What a nanobody needs to sit on the active-site face of this thioredoxin family protein

The target is a thioredoxin family protein, possibly one domain of a longer chain. Proteins of this family typically do redox chemistry with a pair of cysteines in a short Trp-Cys-X-X-Cys motif, here starting at Trp12.

Target sequence: MNVGIVFFGASWCRPCKAAWPLTQRMAEEFGVALDYVDVEYGDNRANDVTAIPTVRAYDEHGDMVAEIRGNVSQGQLDAFFGELS

The binder is a nanobody, a single antibody domain that reaches its target mostly through three loops, CDR1, CDR2 and CDR3. Both chains are numbered straight along the sequence shown, so these are not standard antibody numbers.

Starting nanobody: QVQLVESGGGLVQAGGSLRLSCTASGRTSSIAAMAWFRQAPGKEREFLATVRWSDGSTYYMDSVKGRFTISRDKGKNTVYLQMDSLKPEDTAVYYCTAFAEGDPVWIYWGQGTQVTVSS

This is the structural model for those sequences.
């Protein structure tokens, strides 16, 4: 299954700054595309995001197949990426 | 834990002005920033302006710069959007948001207020 990963954050968000490099490393290790979306700038995918950081996986049809909502830790990322294999 | 109530929307003639207000209640001490967005029928939601709560610094999208002014009153937990030189294409539902400091940062949205600009 081909998936794309979106990280939702904001430039001033302290926990986002901690989580972004962890998410980048995981996406590189798993060979999946990763986008950064700033929630302040009107991207439709952010319309229902209620906390940042949030990490989502979307399949080739645009359907969300996995999510970490807030509290993005290495353990959460390990489980998240493990579900995608 | 933060509730937002927008007001001040309505019907206005092109070239006119409106002032929107959004009052925050609940755990307002955590607010780091407040912003205004809008959504016209059949269009994507659009960011307009943000104000940082601590120092009042602002940022505007180019499409509204010079016509819209965001400001805040910390004592009233209120953010404002002064809209001048209104055009029919400004017709939309206007939404207030608040970004609450924490881990994670929580994002709160108001219910929206309708602005209709007639030609």
């Amino acid at each position: 299954m081909n998936v794309g990963i979106v990280f939702f954050g904001a430039s001033w968000c302290r926990p986002c700054k901690a989580a972004w490099p962890l998410t980048q490393r995981m996406a590189e290790e798993f060979g999946v595309a990763l986008d950064y979306v700033d929630v302040e700038y009107g991207d439709n995918r952010a319309n229902d995001v209620t906390a940042i950081p949030t990490v989502r996986a979307y399949d080739e049809h645009g359907d969300m197949v996995a999510e970490i909502r807030g509290n993005v830790s290495q353990g959460q990322l390990d489980a998240f990426f493990g579900e995608l294999s | 834990q933060v509730q937002l109530v927008e007001s001040g929307g309505g019907l206005v003639q092109a070239g006119g002005s409106l002032r929107l207000s959004c009052t925050a209640s609940g755990r307002t001490s955590s607010i780091a920033a407040m912003a205004w967005f809008r959504q016209a029928p059949g269009k994507e939601r659009e960011f307009l302006a943000t104000v940082r709560w601590s120092d009042g610094s602002t940022y505007y999208m180019d499409s509204v710069k010079g016509r819209f002014t965001i400001s805040r009153d910390k004592g009233k937990n209120t953010v404002y959007l002064q809209m001048d030189s209104l055009k029919p294409e400004d017709t939309a539902v206007y939404y207030c948001t608040a970004f609450a400091e924490g881990d994670p940062v929580w994002i709160y949205w108001g219910q929206g207020t309708q602005v209709t600009v007639s030609s």

The site has a greasy part, with target Trp12, Cys13, Pro15, Ala51 and Ile52, and next to it a more polar stretch around target Glu40 and Tyr41. In the starting model, CDR3 covers the greasy part. Binder Val105 packs against target Trp12, Cys13 and Ile52 and pairs backbone to backbone with Ile52, while binder Ile107 pairs the same way with target Thr50. CDR2 faces the polar stretch: binder Thr50 hydrogen-bonds to target Glu40, and binder Tyr59 lies against target Tyr41.

Structures and outcomes here are all computed, so "better" means a predicted change in binding, not a measured one. Each candidate is compared with the parent, the best design so far.

The first candidate has aspartate in place of Ser54, in CDR2. According to the prediction, this variant binds the target no differently from the parent, which stays as it is. Ser54 has no steady contact with the target, and neither does the aspartate. A new charge that meets nothing probably has little to act on.

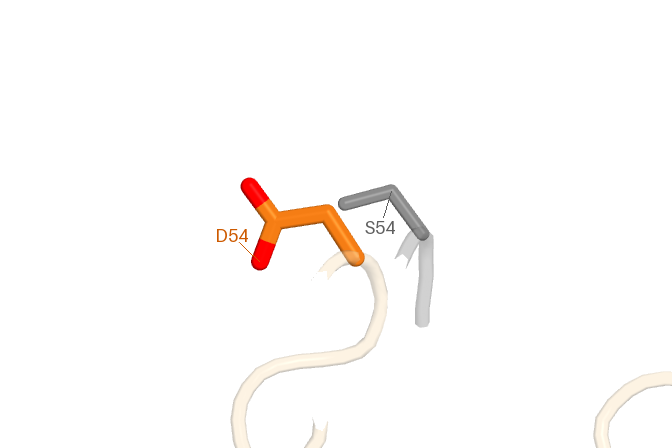
Aspartate in place of Ser54, with the old side chain in gray and the new one in orange; target residues are drawn in blue in these close-ups, but none is close enough to appear here. These views use one predicted model apiece and draw its polar contacts as dashes; a bond that most other predictions lack is treated as absent in the text.

Next is isoleucine in place of Trp106, in CDR3. The edit likely leaves complex formation unaffected, so the parent is kept. The tryptophan packs on target Ala51; the smaller isoleucine only grazes target Thr50 and Ala51. Elsewhere, binder Arg52 gains a salt bridge with target Glu40, while binder Glu44 loses its contacts with target Asn44. Gains and losses may roughly cancel.

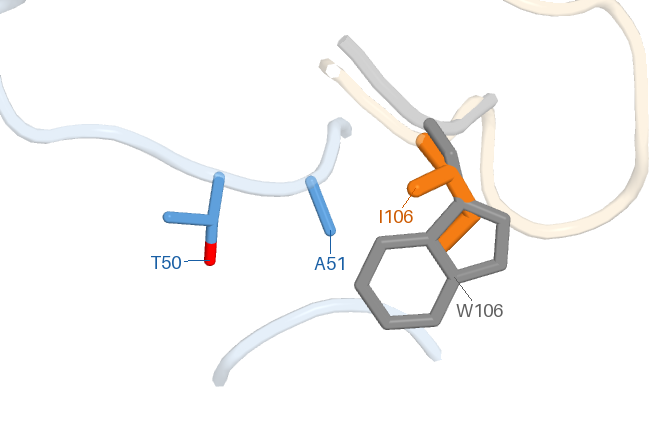
Isoleucine in place of Trp106, with target Thr50 and Ala51.

The next candidate carries two CDR3 edits, lysine in place of Gly102 and proline in place of Val105. Carrying both, the binder is predicted to bind far worse than the parent, which stands. Gly102 has only a marginal contact with target Pro15, but Val105 holds the greasy patch and the backbone pairing with target Ile52. The model finds no reliable placement for the pair, so there are no new contacts to read. Proline's stiff backbone may suit that pairing poorly, but the two edits can't be separated.

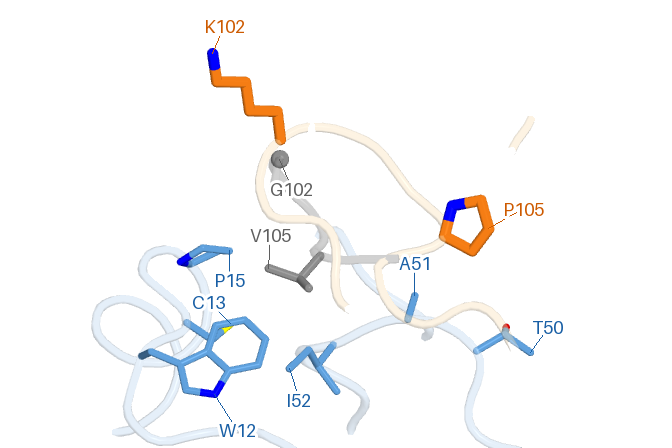
Proline in place of Val105 and lysine in place of Gly102, laid onto the earlier design's pose, with target Trp12, Cys13, Pro15, Thr50, Ala51 and Ile52.

Then asparagine in place of Asp103, also in CDR3. By the prediction, this variant binds no differently from the parent, and nothing is carried forward. Both side chains pack on target Pro15. They are nearly the same size, so losing the charge seems to matter little here.

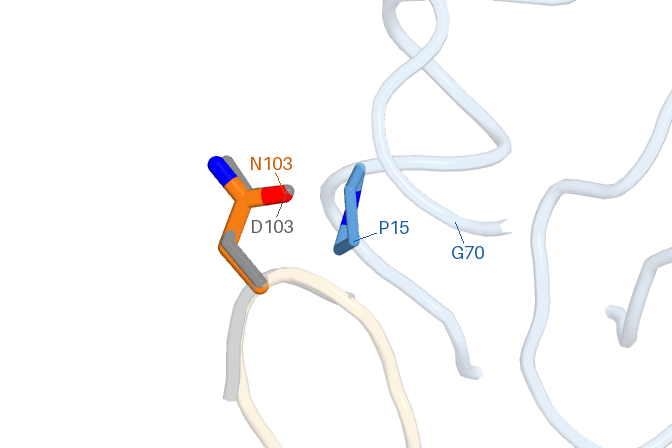
Asparagine in place of Asp103, with target Pro15 and Gly70.

Another pair follows: phenylalanine in place of Tyr59 in CDR2, and leucine in place of Ile107 in CDR3. Together they likely disfavor complex formation, and the parent remains. Phenylalanine still packs on target Tyr41, and leucine keeps both the packing and the backbone pairing with target Thr50. Binder Arg52 even gains a salt bridge with target Glu40, while binder Glu44 loses its packing on target Asn44. These contacts don't clearly explain the drop, and the pair alone doesn't say which edit is responsible.

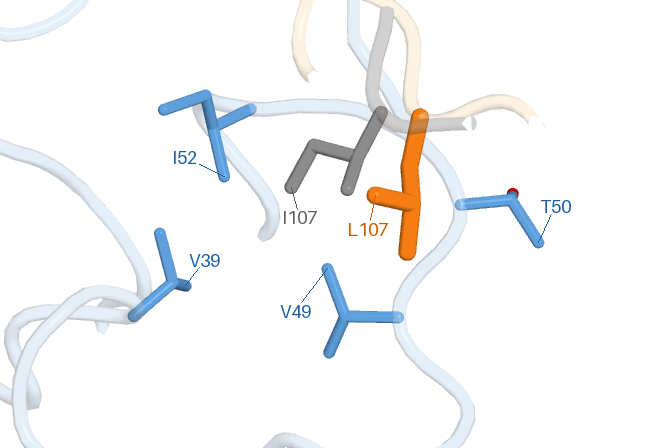
Leucine in place of Ile107, with target Val39, Val49, Thr50 and Ile52.

The next candidate puts leucine in place of Ala33, in CDR1. Carrying it, the binder is predicted to bind far better than the parent, and it becomes the new parent. Alanine has no steady contact with the target; leucine packs on target Trp12 and Glu40. Binder Arg52 now forms a salt bridge with Glu40, and the side chain of binder Thr50 hydrogen-bonds to Glu40's backbone. Binder Glu44 loses target Asn44, and binder Phe47 no longer packs on Glu40. The larger greasy side chain probably fills space that alanine leaves empty.

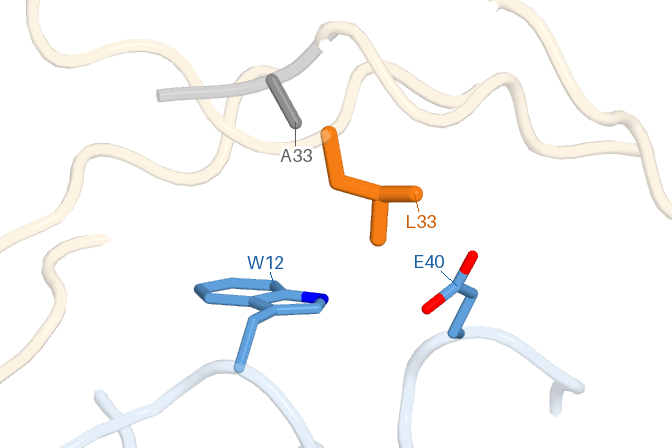
Leucine in place of Ala33, with target Trp12 and Glu40.

With Leu33 in the parent, histidine goes in place of Pro104, in CDR3. According to the prediction, this variant binds the target worse than the parent, so Pro104 stays. Proline packs on target Ala51 and Gly70; histidine keeps only Gly70. Binder Asp103 also loses its packing on target Pro15. A more polar ring is likely a poorer match for this greasy spot.

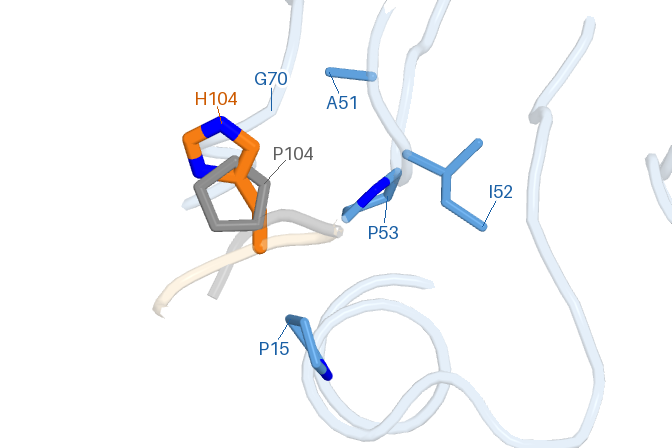
Histidine in place of Pro104, with target Pro15, Ala51, Ile52, Pro53 and Gly70.

Two edits again: glutamate in place of Leu33, and leucine in place of Trp106. The pair likely disfavors complex formation, and by a large margin, so the parent is unchanged. Leu106 still packs on target Ala51. Glu33 still touches target Trp12 but brings a negative charge close to target Glu40, also negative. That repulsion is a plausible cause, though the pair doesn't prove it. Binder Ala32 also loses its packing on Trp12.

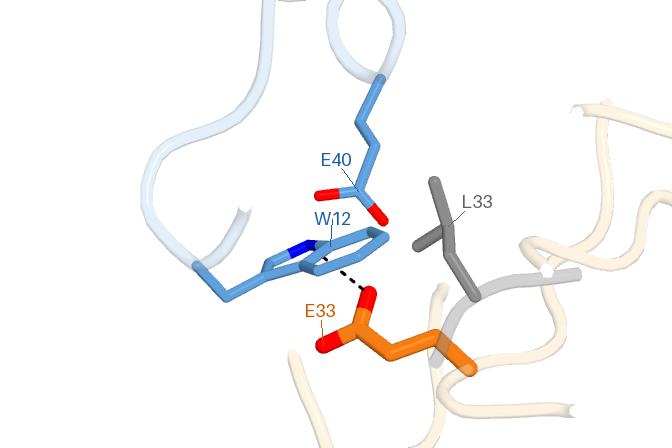
Glutamate in place of Leu33, with target Trp12 and Glu40.

The next edit is histidine in place of Val105. Carrying it, the binder is predicted to bind far worse than the parent, which is kept. Yet histidine keeps every listed contact of the valine, including the backbone pairing with target Ile52, and adds target Pro15. The one listed loss is binder Asp103's packing on Pro15. Contacts alone don't explain so large a drop; a bigger, more polar side chain in a greasy pocket may be the cost.

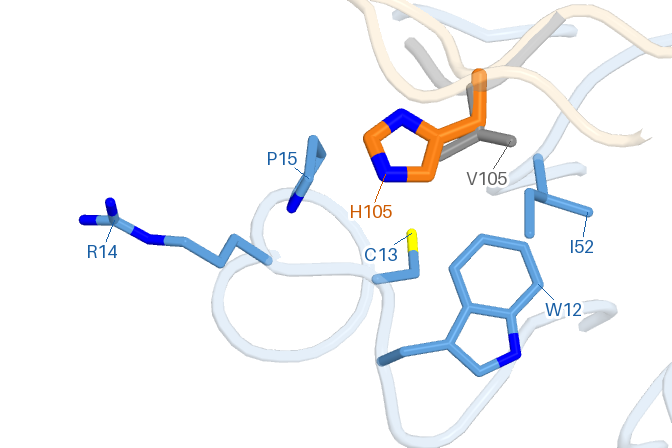
Histidine in place of Val105, with target Trp12, Cys13, Arg14, Pro15 and Ile52.

Now arginine in place of Thr50, in CDR2, together with glutamate in place of Asp103. This double variant is predicted to bind better than the parent, and both edits are carried forward. Thr50 already packs on target Glu40 and hydrogen-bonds to its backbone. Arg50 keeps both contacts and adds a salt bridge with Glu40 and a hydrogen bond to target Tyr41. Glu103 packs on target Pro15, as Asp103 did. The new contacts are at Arg50, where opposite charges meet, but the gain belongs to the pair until something separates them.

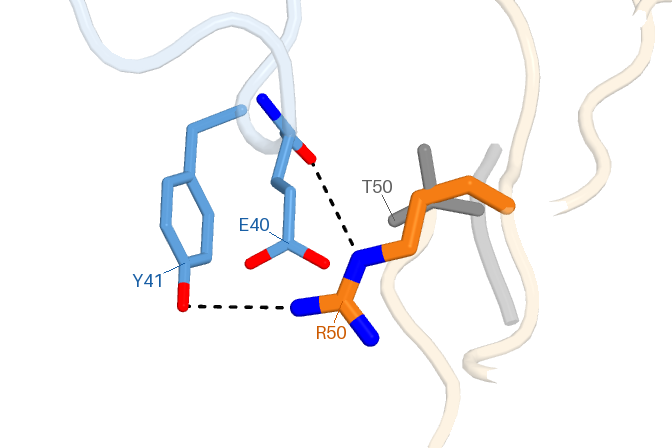
Arginine in place of Thr50, with target Glu40 and Tyr41.

Against this new parent comes alanine in place of Arg50, with leucine in place of Phe99 in CDR3. The two edits likely disfavor complex formation strongly, and the parent stays. At stake are all of Arg50's contacts with target Glu40 and Tyr41, and Phe99's packing on target Trp12 and Val39. The model has no trustworthy placement for the variant. Alanine has neither charge nor reach, which may be part of it, but the share of each edit is unknown.

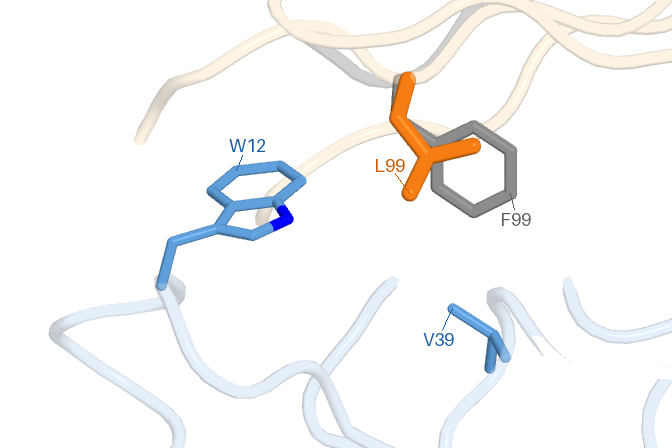
Leucine in place of Phe99, with target Trp12 and Val39.

Another double has leucine in place of Tyr59 and aspartate in place of Val105. Carrying both, the binder is predicted to bind far worse than the parent, which again stands. In the parent, Tyr59 packs on target Tyr41 and Val105 sits in the greasy patch. Here too the modelled placement is too uncertain to read. A charge in that patch is a likely handicap, but this pair can't show how much of the loss it causes.

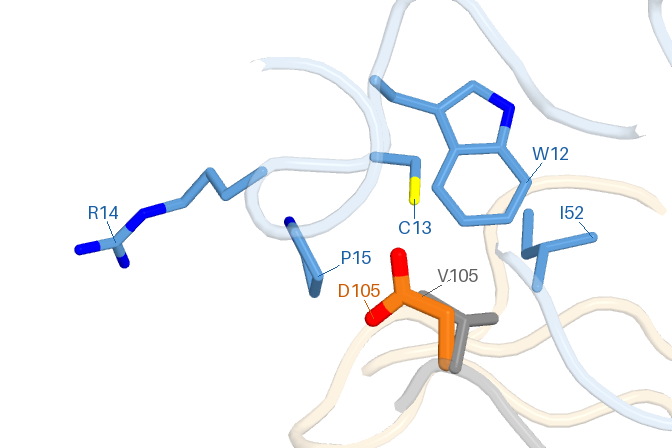
Aspartate in place of Val105, with target Trp12, Cys13, Arg14, Pro15 and Ile52.

Next, threonine in place of Tyr59 with isoleucine in place of Phe99. According to the prediction, this variant binds the target far worse than the parent, so neither edit is kept. Thr59 has no steady contact with the target, and Ile99 keeps target Trp12 but loses Val39. The whole binder shifts, and binder Leu33 loses its packing on target Glu40. Two aromatic rings go at once, which probably weakens the hold, in unknown proportion.

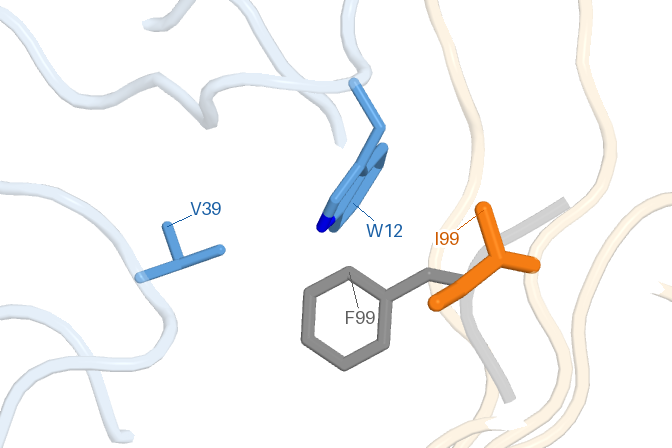
Isoleucine in place of Phe99, with target Trp12 and Val39.

A single edit now, lysine in place of Arg50. It likely disfavors complex formation, again by a large margin, and Arg50 stays. Lysine keeps the positive charge, the packing and the salt bridge with target Glu40. It loses the hydrogen bonds to Glu40's backbone and to target Tyr41. Charge alone therefore seems not to be enough here; arginine can make more hydrogen bonds at once.

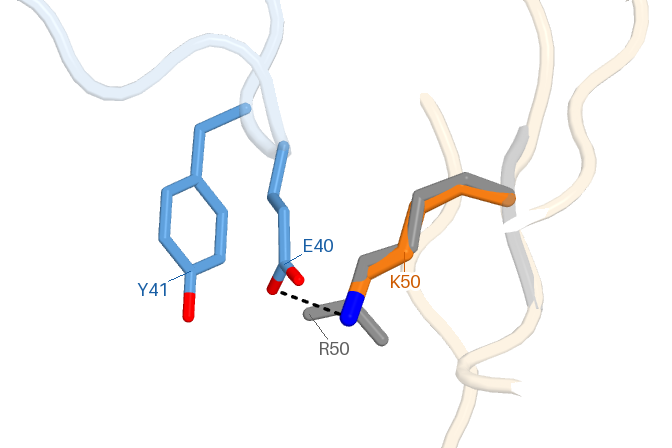
Lysine in place of Arg50, with target Glu40 and Tyr41.

Phenylalanine in place of Tyr59 now comes by itself. Carrying it, the binder is predicted to bind like the parent, which is unchanged. The ring still packs on target Tyr41, so the tyrosine's hydroxyl seems dispensable. This also makes Leu107 the likelier culprit in the earlier pair, with the caution that the parent was different then.

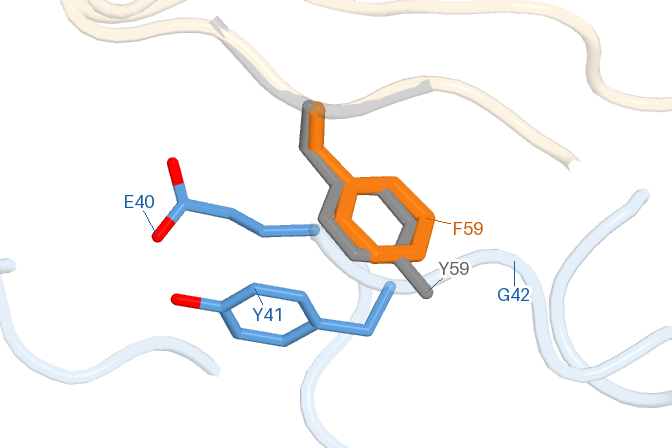
Phenylalanine in place of Tyr59, with target Glu40, Tyr41 and Gly42.

The same position then takes leucine in place of Tyr59. By the prediction, this variant binds far worse than the parent, and Tyr59 is kept. Leucine still packs on target Tyr41, but binder Arg50 loses its packing on target Glu40 and its hydrogen bond to Tyr41. Since phenylalanine is tolerated, what leucine lacks is probably the aromatic ring.

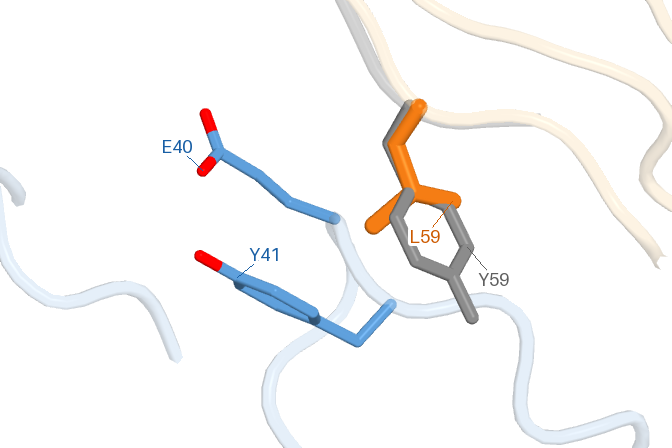
Leucine in place of Tyr59, with target Glu40 and Tyr41.

The next pair is leucine in place of Arg52, in CDR2, and isoleucine in place of Val105. Together they likely disfavor complex formation strongly, so the parent remains. Leu52 has no steady contact where Arg52 had a salt bridge with target Glu40. Ile105 keeps target Ile52 but loses Trp12 and Cys13, and the binder shifts on the site. Losing the charge pair is a plausible part of the cost, but the edits aren't separated.

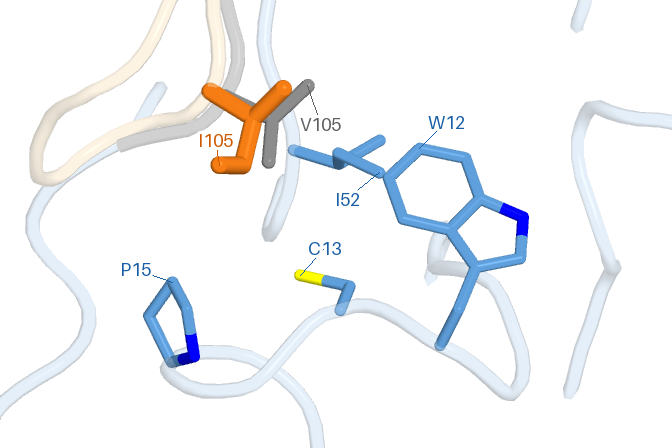
Isoleucine in place of Val105, with target Trp12, Cys13, Pro15 and Ile52.

Histidine in place of Arg52 tests that position alone. Carrying it, the binder is predicted to bind far worse than the parent, and Arg52 stays. Histidine swaps the salt bridge with target Glu40 for a hydrogen bond, and binder Arg50 loses its hydrogen bonds to Glu40's backbone and to target Tyr41. A shorter, less reliably charged side chain is probably a weaker partner for Glu40.

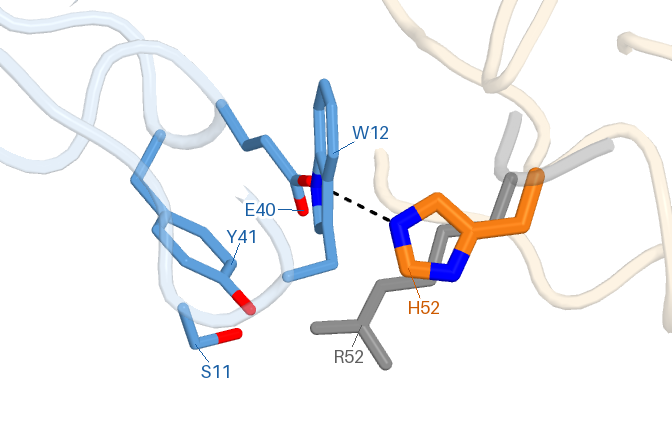
Histidine in place of Arg52, with target Ser11, Trp12, Glu40 and Tyr41.

Last, isoleucine in place of Trp106 returns, now on the current parent. The edit likely favors complex formation, and it is carried forward. Ile106 again only grazes target Thr50 and Ala51, and binder Ile107 loses its packing on Ala51. The contacts don't explain the gain. The same edit made no predicted difference in the starting design, so its value seems to depend on the rest of the binder.

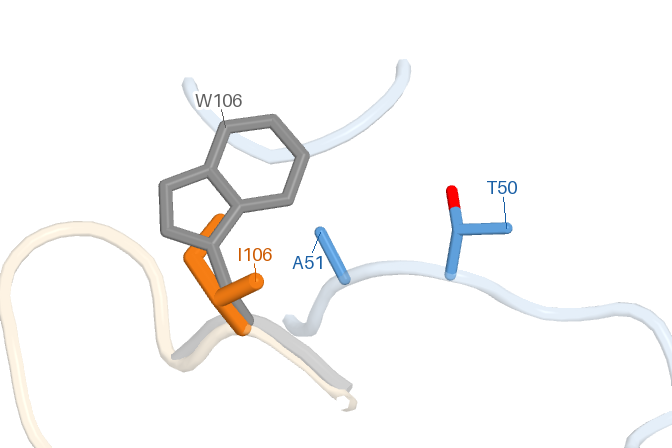
Isoleucine in place of Trp106, with target Thr50 and Ala51.

That makes this last candidate the best overall. It carries leucine in place of Ala33, arginine in place of Thr50, glutamate in place of Asp103 and isoleucine in place of Trp106, and is predicted to bind far better than the starting nanobody.

Final nanobody: QVQLVESGGGLVQAGGSLRLSCTASGRTSSIALMAWFRQAPGKEREFLARVRWSDGSTYYMDSVKGRFTISRDKGKNTVYLQMDSLKPEDTAVYYCTAFAEGEPVIIYWGQGTQVTVSS

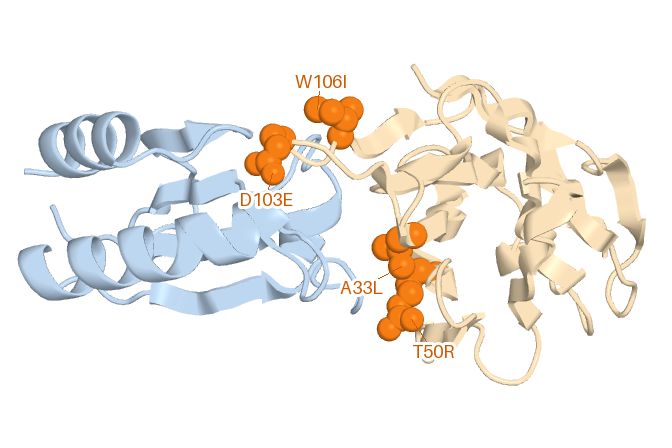
The whole final complex, with the target in pale blue, the binder in pale orange and the side chains that differ from the start as orange spheres.

So what does this target want? The predictions favor a binder that grips target Glu40 with positive charge and covers the greasy patch beside it. Arginine is the best choice seen at binder positions 50 and 52: lysine at 50 and histidine at 52 each cost a lot on their own. Position 59 wants an aromatic ring against target Tyr41; tyrosine and phenylalanine are predicted to serve equally, leucine far less well.

On the greasy side, position 33 favors leucine, which reaches target Trp12 and Glu40. Avoid glutamate there, though it was only tried alongside another edit. Keep valine at 105: histidine alone is predicted to be far worse, and proline, aspartate and isoleucine all appear in failing pairs. Keep proline at 104. Phenylalanine at 99 and isoleucine at 107 also look worth keeping, on weaker evidence, since their replacements were never tried alone.

Position 103 is more forgiving. Asparagine matches aspartate, and glutamate arrived as part of a winning pair; in the final model it also forms a salt bridge with target Arg14, but its own contribution is untested. At 106, isoleucine is favored in the final setting for reasons the contacts don't show. Position 54 touches nothing steadily, and the one edit tried there made no predicted difference.